Engineer: The target is a bacterial DUF1844 domain-containing protein: MTDPKSAGANPGGTELPGIDFSTLVLSLATSAMVHMGLVPDPEGGAAEKNLALAHQTIDTLEMLHAKTRGNLSDDETKLLQSVLYELRMSYVKARESKPA

The starting antibody Fv, numbered sequentially along its heavy (HC) and light (LC) chains, is: VH: EVQLVESGAEVKKPGASVKVSCKASGYTFTDYYMHWVRQAPGQRLEWMGWIMVAIDIKKYSQKFQDRVTITRDTSASTAYMELSSLRSEDTAIYYCARNLEPTGSLFVPGPFAYIAYWGQGTLVTVSS VL: QSALTQPASVSGSPGQSITISCTGTSSDIGSSGHVSWFQQHPGKAPKLMLYDVSKRASGVSSRFSGSKSGNTASLTISGLQAEDEADYYCSSLDGNLRFVFGGGTKLTVL

The predicted pose of the binder on its target:
Amino acid sequence: MTDPKSAGANPGGTELPGIDFSTLVLSLATSAMVHMGLVPDPEGGAAEKNLALAHQTIDTLEMLHAKTRGNLSDDETKLLQSVLYELRMSYVKARESKPA
Amino acid sequence: EVQLVESGAEVKKPGASVKVSCKASGYTFTDYYMHWVRQAPGQRLEWMGWIMVAIDIKKYSQKFQDRVTITRDTSASTAYMELSSLRSEDTAIYYCARNLEPTGSLFVPGPFAYIAYWGQGTLVTVSS
Amino acid sequence: QSALTQPASVSGSPGQSITISCTGTSSDIGSSGHVSWFQQHPGKAPKLMLYDVSKRASGVSSRFSGSKSGNTASLTISGLQAEDEADYYCSSLDGNLRFVFGGGTKLTVL
């Protein structure tokens, strides 16, 4: 009995890990944190704040919150809500320290 | 050199609470996650939760979520774990542990996926 | 929520190779691939040996290697030495960003 998946080779030979909603949320949160200068840029260069991109990333998470209403587990809901709360608070602080 | 120094051993009565501290040095405290893991005598390791230090995001083990609170004080470079409503089976060594790599991975949760640097452990004894 | 399954004990003679298994489910080892292995000597904190299935932590001997197939990860120690006698734990990440440890394996070097 032949498994169709085993009949072909994956190009490149690299398996990527599975993705879940909690990982997506935490990845977007981390990106916003990098743009606010709260954690280092994974590319290793001089981190440059970009509050416009931070705001856009937070808006993306807001949109996901709205679009997923009624379709998240309790764990996913709690994570997304706490991430949004903390990112919004951090964004406000980052804006206030910027010259007018 | 990364160092995680935990508070001293504690003896508690059933029903009390304990708060263990973990002072971090040798790295930028806010760049990493902190985990709490316990080990009862002769037993396996049990993960209790993690905290993302920079913006105070947390996840708790389902077993402990109703009794554990993980916090941090960034000005003191110190993480805390508080366990309430103690029972004799909570007698264990409590470890803080930092993840391997700094926060920054986008679509692979690498920064917290690999617990790497451990404190010396805090023995909490719950005696009736 | 469930612990990862490891054998309770494994033994080998100096110079031999041994393998310790760590079996989980499709929702942890089978999905994430974020497998770590820890060595713990009596009275000491655990030490990270392998991460990301097969990557060695800094300063860890090339005698330690790791692999994964389906829901099972494996730690192989070649050229066993007396100091390898310890408890070994695997860990993985589930789909809700929670960590799970294996039950531990006591390695005895005869």

Analyst: All structures and binding outcomes here are predicted, not measured.

Engineer: Characterise the effect of HC p.Thr103Phe + LC p.Gly95Tyr + LC p.Arg98Gly. HC Thr103 rests on target Thr30 and Val39, and LC Arg98 pairs with target Asp75.

Analyst: Predicted binding suffers greatly. HC Phe103 adds target Met33, but glycine cannot keep the Asp75 salt bridge, a plausible cost.

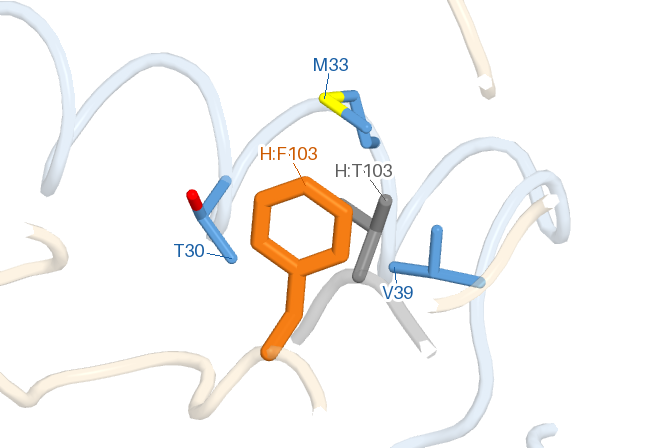
HC p.Thr103Phe near target Thr30, Met33 and Val39, with the old side chain gray, the new orange and the target blue. The close-ups each come from a single predicted structure, whose polar contacts are dashed; the text goes by what most predictions agree on, which may be fewer bonds.

Engineer: Does HC p.Ile55Met + HC p.Pro109Ile + HC p.Phe112Leu damage the interface? The originals touch target Met33, Glu86 and Leu87; Thr23; and Leu26, respectively.

Analyst: Yes, predicted binding suffers. HC Met55 keeps its partners and HC Ile109 adds target Leu26, which HC Leu112 only grazes. Losing proline's rigidity may unsettle the loop.

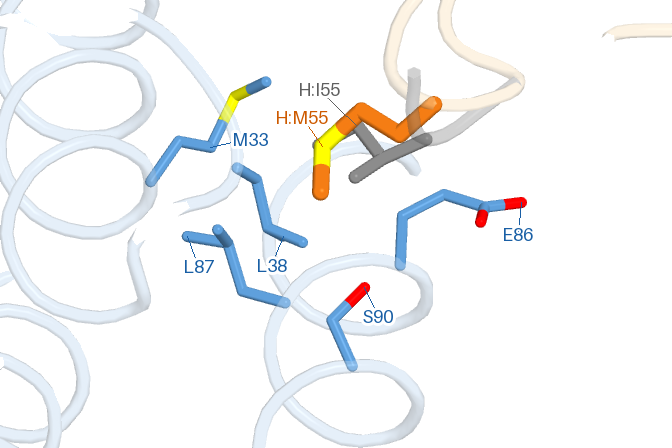
HC p.Ile55Met near target Met33, Glu86 and Leu87.

Engineer: Could HC p.Phe107Trp + HC p.Val108Leu + HC p.Phe112Leu + LC p.Ser32Pro weaken the interaction? HC Phe107 contacts target Leu24 and Ser27, and HC Val108 meets target Pro17.

Analyst: Unlikely; predicted binding stays similar. Packing on target Leu24 and Leu26 fades, while HC Leu108 moves to target Thr23 and LC Pro32 makes a backbone hydrogen bond with target Gly18. These may cancel out.

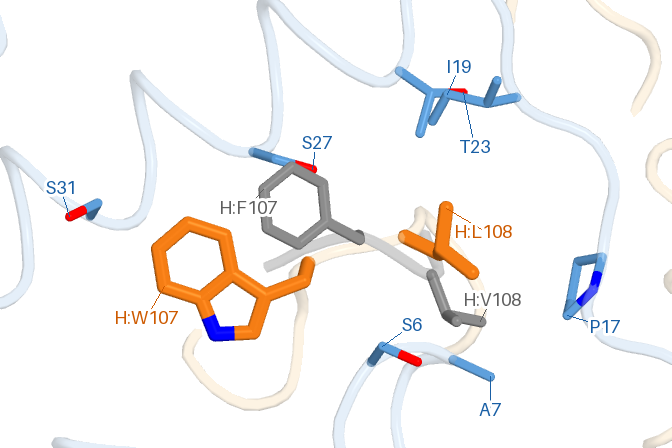
HC p.Phe107Trp + HC p.Val108Leu near target Pro17, Thr23 and Ser27.

Engineer: Report the expected outcome of HC p.Thr30Ser + HC p.Thr103Leu + HC p.Ser105Leu + HC p.Phe107Leu. HC Thr30 skims target Leu38 and Val39, and HC Ser105 skims target Thr30.

Analyst: Likely impaired relative to the starting design. HC Leu105 gains target Thr30, Ser31 and Pro42, but HC Leu103 lets go of Thr30 and HC Leu107 sits loosely. The extra grease apparently fails to compensate.

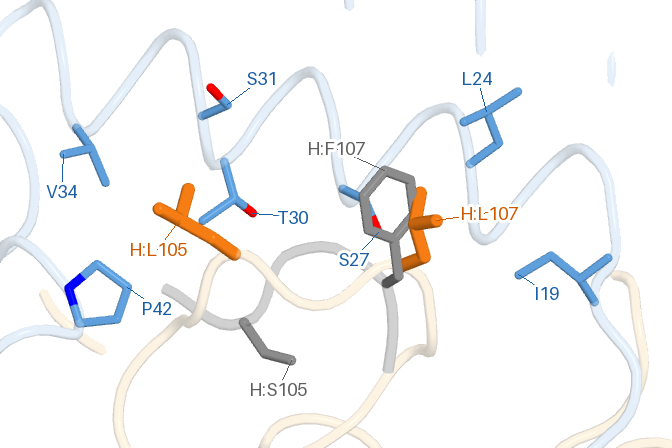
HC p.Ser105Leu + HC p.Phe107Leu near target Leu24, Ser27, Thr30 and Ser31.

Engineer: What is the effect of HC p.Ser105Tyr + HC p.Val108Ile + LC p.Ser32Asp + LC p.His34Phe? Both LC residues brush target Pro17, where HC Val108 rests.

Analyst: Predicted binding suffers badly. LC Asp32 takes over Pro17, neither new aromatic ring finds a firm seat, and LC Asn96 leaves target Asp75. The bulk may displace the loops.

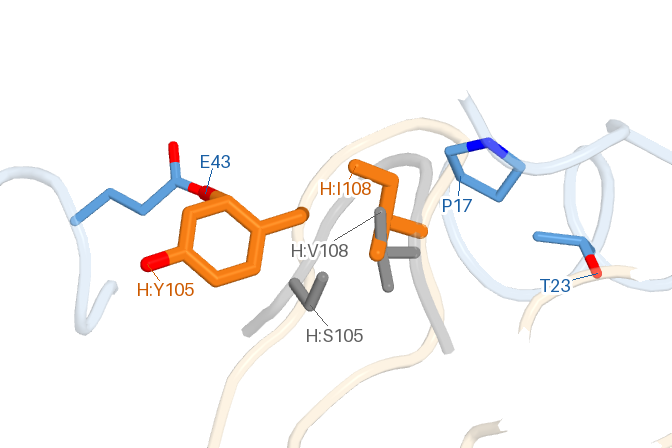
HC p.Ser105Tyr + HC p.Val108Ile near target Pro17 and Thr23.

Engineer: Would HC p.Tyr33Pro + HC p.Ser105Leu + HC p.Leu106Phe harm the interface? HC Tyr33 grazes target Leu26, and HC Leu106 leans on target Ser31.

Analyst: Yes, the model expects weaker binding. HC Pro33 loses contact and the other two touch only lightly. New contacts from HC Trp50 and Gly104 seemingly cannot offset that.

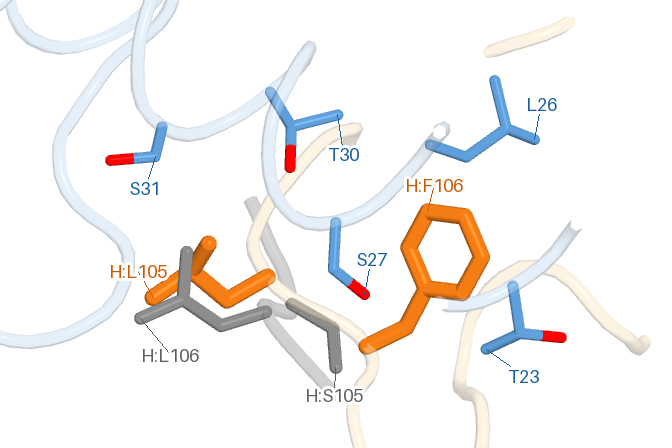
HC p.Ser105Leu + HC p.Leu106Phe near target Ser27, Thr30 and Ser31.

Engineer: Could HC p.Asp31Tyr + HC p.Asp56Ser + HC p.Phe107Met weaken binding? HC Asp31 lies against target Pro40, and HC Asp56 sits near target Glu86.

Analyst: Unlikely; it is predicted to strengthen it, and this becomes the current lead. HC Tyr31 covers target Val39 and Pro40, HC Trp50 gains target Leu26, and HC Met107 touches little. A ring on nonpolar residues and relief from the acid–acid repulsion could both help, though neither is isolated.

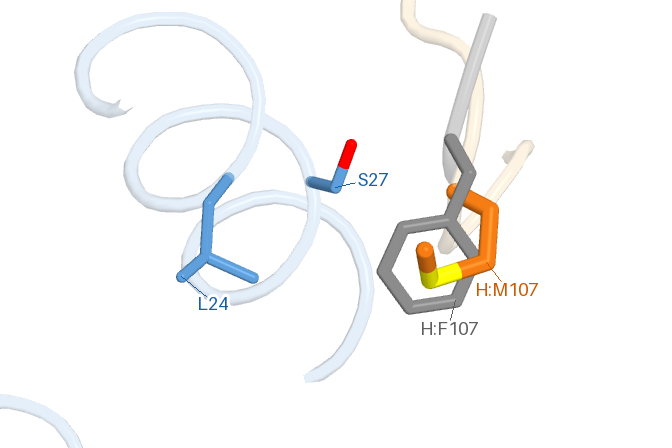
HC p.Phe107Met near target Leu24 and Ser27.

Engineer: Give the expected outcome of HC p.Lys59Phe + HC p.Val108Thr + LC p.Ser32Thr + LC p.Leu97Tyr. HC Lys59 brushes target Asp75, and LC Leu97 nestles against target Ser22 and Leu26.

Analyst: Likely much impaired relative to the current lead. HC Phe59 packs on target Asp75 and Leu79, and LC Tyr97 adds target Thr23. However, HC Met52 loses Leu26 and LC Asn96 loses Asp75, so the rings may crowd their neighbours.

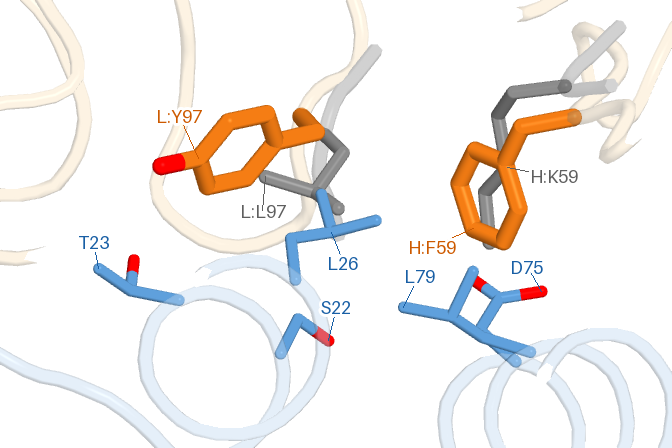
HC p.Lys59Phe + LC p.Leu97Tyr near target Ser22, Leu26, Asp75 and Leu79.

Engineer: Characterise HC p.Ile55Val + HC p.Gly104Leu + LC p.Asn96Tyr. HC Ile55 reaches target Leu87, HC Gly104 skirts target Thr30, Pro40 and Pro42, and LC Asn96 meets target Asp75.

Analyst: Predicted binding suffers. LC Tyr96 adds target Glu76, but the shorter HC Val55 misses Leu87 and HC Trp50 leaves target Leu26. Thinner hydrophobic packing may be responsible.

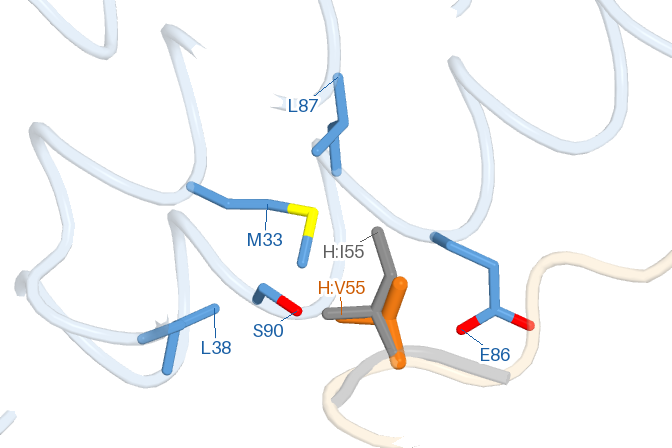
HC p.Ile55Val near target Met33, Glu86 and Leu87.

Engineer: Does HC p.Ser56Gly + HC p.Gly104Arg + HC p.Leu106Ile + LC p.Ser32Met damage the interface? HC Ser56 grazes target Glu86, and HC Leu106 now packs against target Ser27, hydrogen-bonding through its backbone.

Analyst: Yes, binding likely suffers. HC Arg104 reaches target Pro42, but the Ser27 bond and the HC Trp50 contact disappear. The loop may need glycine's flexibility at HC 104.

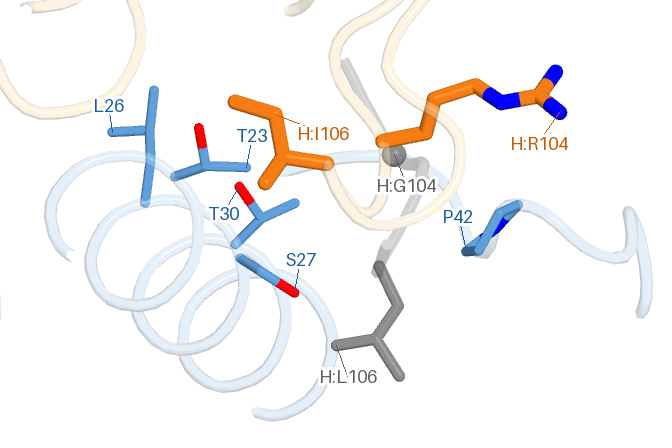
HC p.Gly104Arg + HC p.Leu106Ile near target Ser27, Thr30 and Pro42, with the old binder laid onto the new pose.

Engineer: Could HC p.Gly104Lys + HC p.Pro109Leu + LC p.Ser32Arg + LC p.Gly95Leu weaken the interaction? HC Pro109 rests on target Thr23, LC Ser32 skims target Pro17 and Gly18, and LC Gly95 skims target Asp20 and Ser22.

Analyst: Yes, it likely does, although LC Arg32 forms a salt bridge with Asp20 and a hydrogen bond with Thr23. HC Trp50 leaves target Leu26, as in every trial replacing HC Gly104, which points toward that glycine.

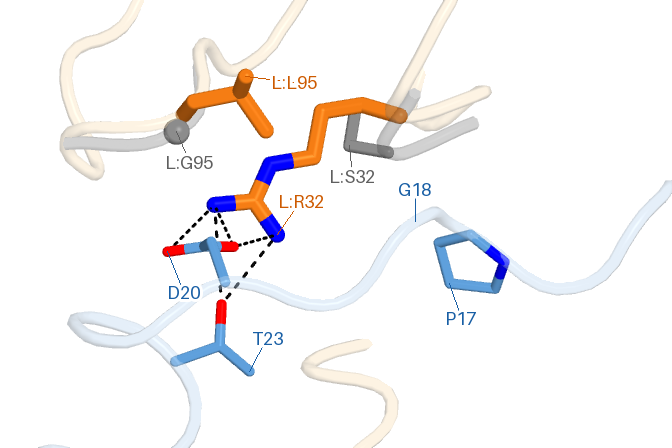
LC p.Ser32Arg + LC p.Gly95Leu near target Gly18, Asp20 and Thr23.

Engineer: Report the expected outcome of HC p.Leu106Phe + HC p.Met107Asn + HC p.Phe112Trp. The first two originals touch target Ser27, and the third touches target Leu26.

Analyst: Likely comparable to the current lead. HC Phe106 spreads across target Leu24, Ser27 and Leu28, HC Asn107 disengages, and HC Trp112 keeps Leu26. Packing seems merely redistributed.

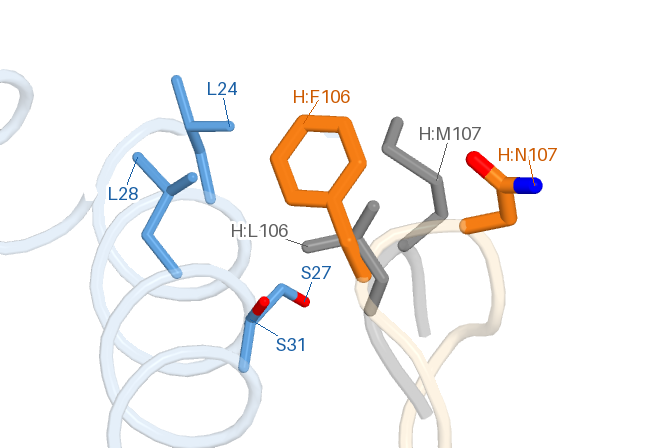
HC p.Leu106Phe + HC p.Met107Asn near target Leu24, Ser27 and Leu28.

Engineer: Characterise HC p.Met52Leu + HC p.Ser56Asn + HC p.Pro111Arg + LC p.Ser31Arg. HC Met52 spans target Leu26 and Met33, HC Pro111 has no steady partner, and LC Ser31 bonds backbone to backbone with target Gly18.

Analyst: Predicted binding improves, making this the current lead. HC Leu52 keeps only Met33. LC Arg31 adds a second Gly18 hydrogen bond and a salt bridge with target Asp20. Its long, positive side chain plausibly suits this acidic loop, though the other substitutions may contribute.

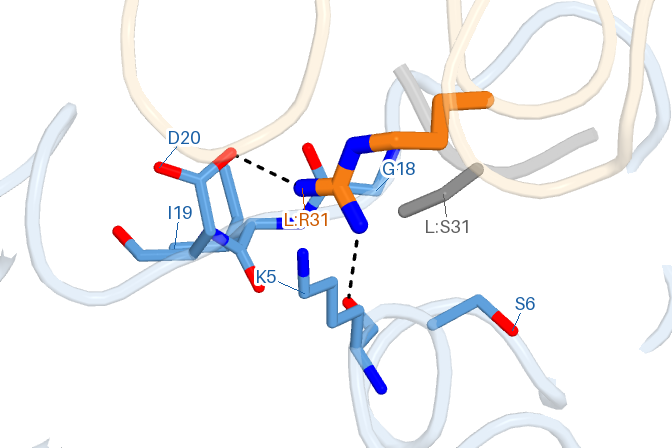
LC p.Ser31Arg near target Gly18, Ile19 and Asp20.

Engineer: Would HC p.Leu106Gly + HC p.Tyr114Pro + LC p.His34Ser + LC p.Asp94Ala damage the interface? HC Leu106 now just brushes target Ser27, and the rest make no steady contact.

Analyst: No, it likely benefits binding and becomes the current lead. The new residues hardly touch the target, and LC Arg31 loses its salt bridge. Yet HC Pro109 gains target Ile19, and LC Asn96 hydrogen-bonds to target Asp20 and Ser22, suggesting that the loops settle differently.

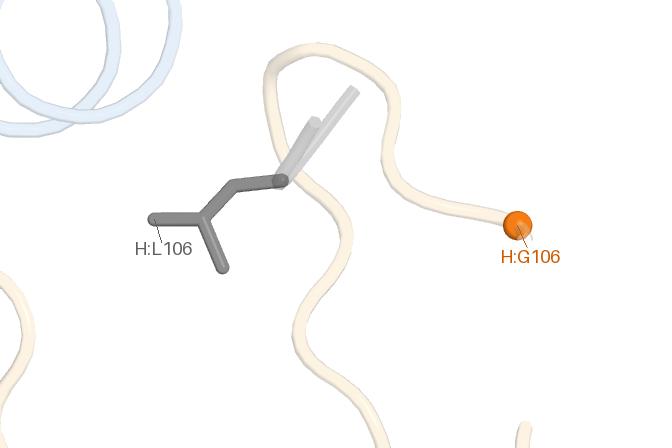
HC p.Leu106Gly, with the old binder laid onto the new pose and no target residue close enough to draw.

Engineer: Could HC p.Leu52Arg + HC p.Asn56Phe + LC p.Gly33Arg + LC p.Leu97Glu weaken binding? HC Leu52 rests on target Met33, and LC Leu97 on target Ser22, Thr23 and Leu26.

Analyst: Yes, it likely weakens it greatly, despite new hydrogen bonds to target Thr23, Thr30 and Glu86. LC Glu97 approaches the like-charged target Asp20, HC Phe112 loses Leu26, and LC Asn96 loses its Ser22 bond. Charges probably fit poorly in these hydrophobic seats.

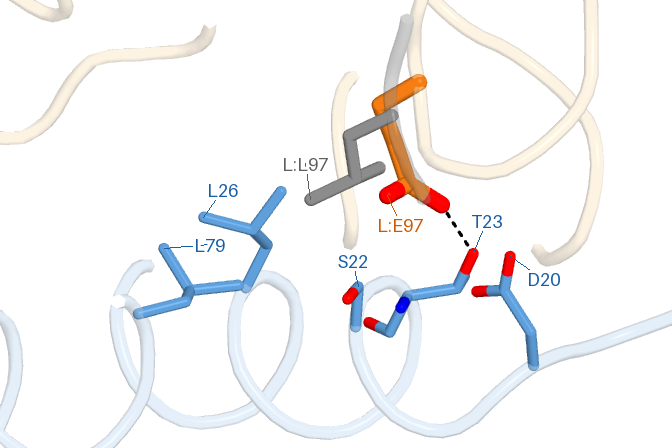
LC p.Leu97Glu near target Asp20, Ser22, Thr23 and Leu26.

Engineer: Which design is best overall?

Analyst: The one carrying the substitutions of trials 7, 13 and 14, predicted to bind far better than the start, with a confidently modelled interface: VH: EVQLVESGAEVKKPGASVKVSCKASGYTFTYYYMHWVRQAPGQRLEWMGWILVAINIKKYSQKFQDRVTITRDTSASTAYMELSSLRSEDTAIYYCARNLEPTGSGMVPGRFAPIAYWGQGTLVTVSS VL: QSALTQPASVSGSPGQSITISCTGTSSDIGRSGSVSWFQQHPGKAPKLMLYDVSKRASGVSSRFSGSKSGNTASLTISGLQAEDEADYYCSSLAGNLRFVFGGGTKLTVL

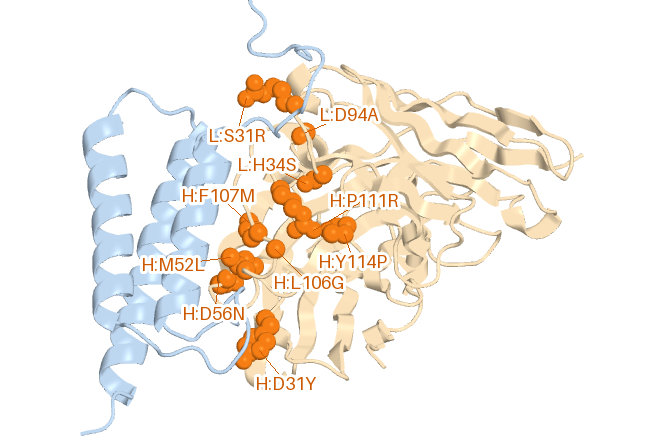
The final complex, with the target pale blue, the binder pale orange and side chains differing from the start as orange spheres.

Engineer: What does this target want from a binder?

Analyst: The predictions favor hydrophobic cover for its helices: HC Tyr33, Trp50, Phe112 and LC Leu97 on target Leu26, HC Leu52 and Ile55 on target Met33, and HC Ile57 on target Val83. An aromatic HC 31 suits target Val39 and Pro40.

Polar partners belong around that patch: LC Arg31 and Asn96 hydrogen-bonding along target Gly18 to Ser22, and LC Arg98 pairing with target Asp75.

They also favor keeping HC Gly104 and Pro109, and avoiding acids near target Asp20 or Glu86, charges in hydrophobic seats, and bulk at HC 105. Since substitutions always come in groups, each preference remains an inference.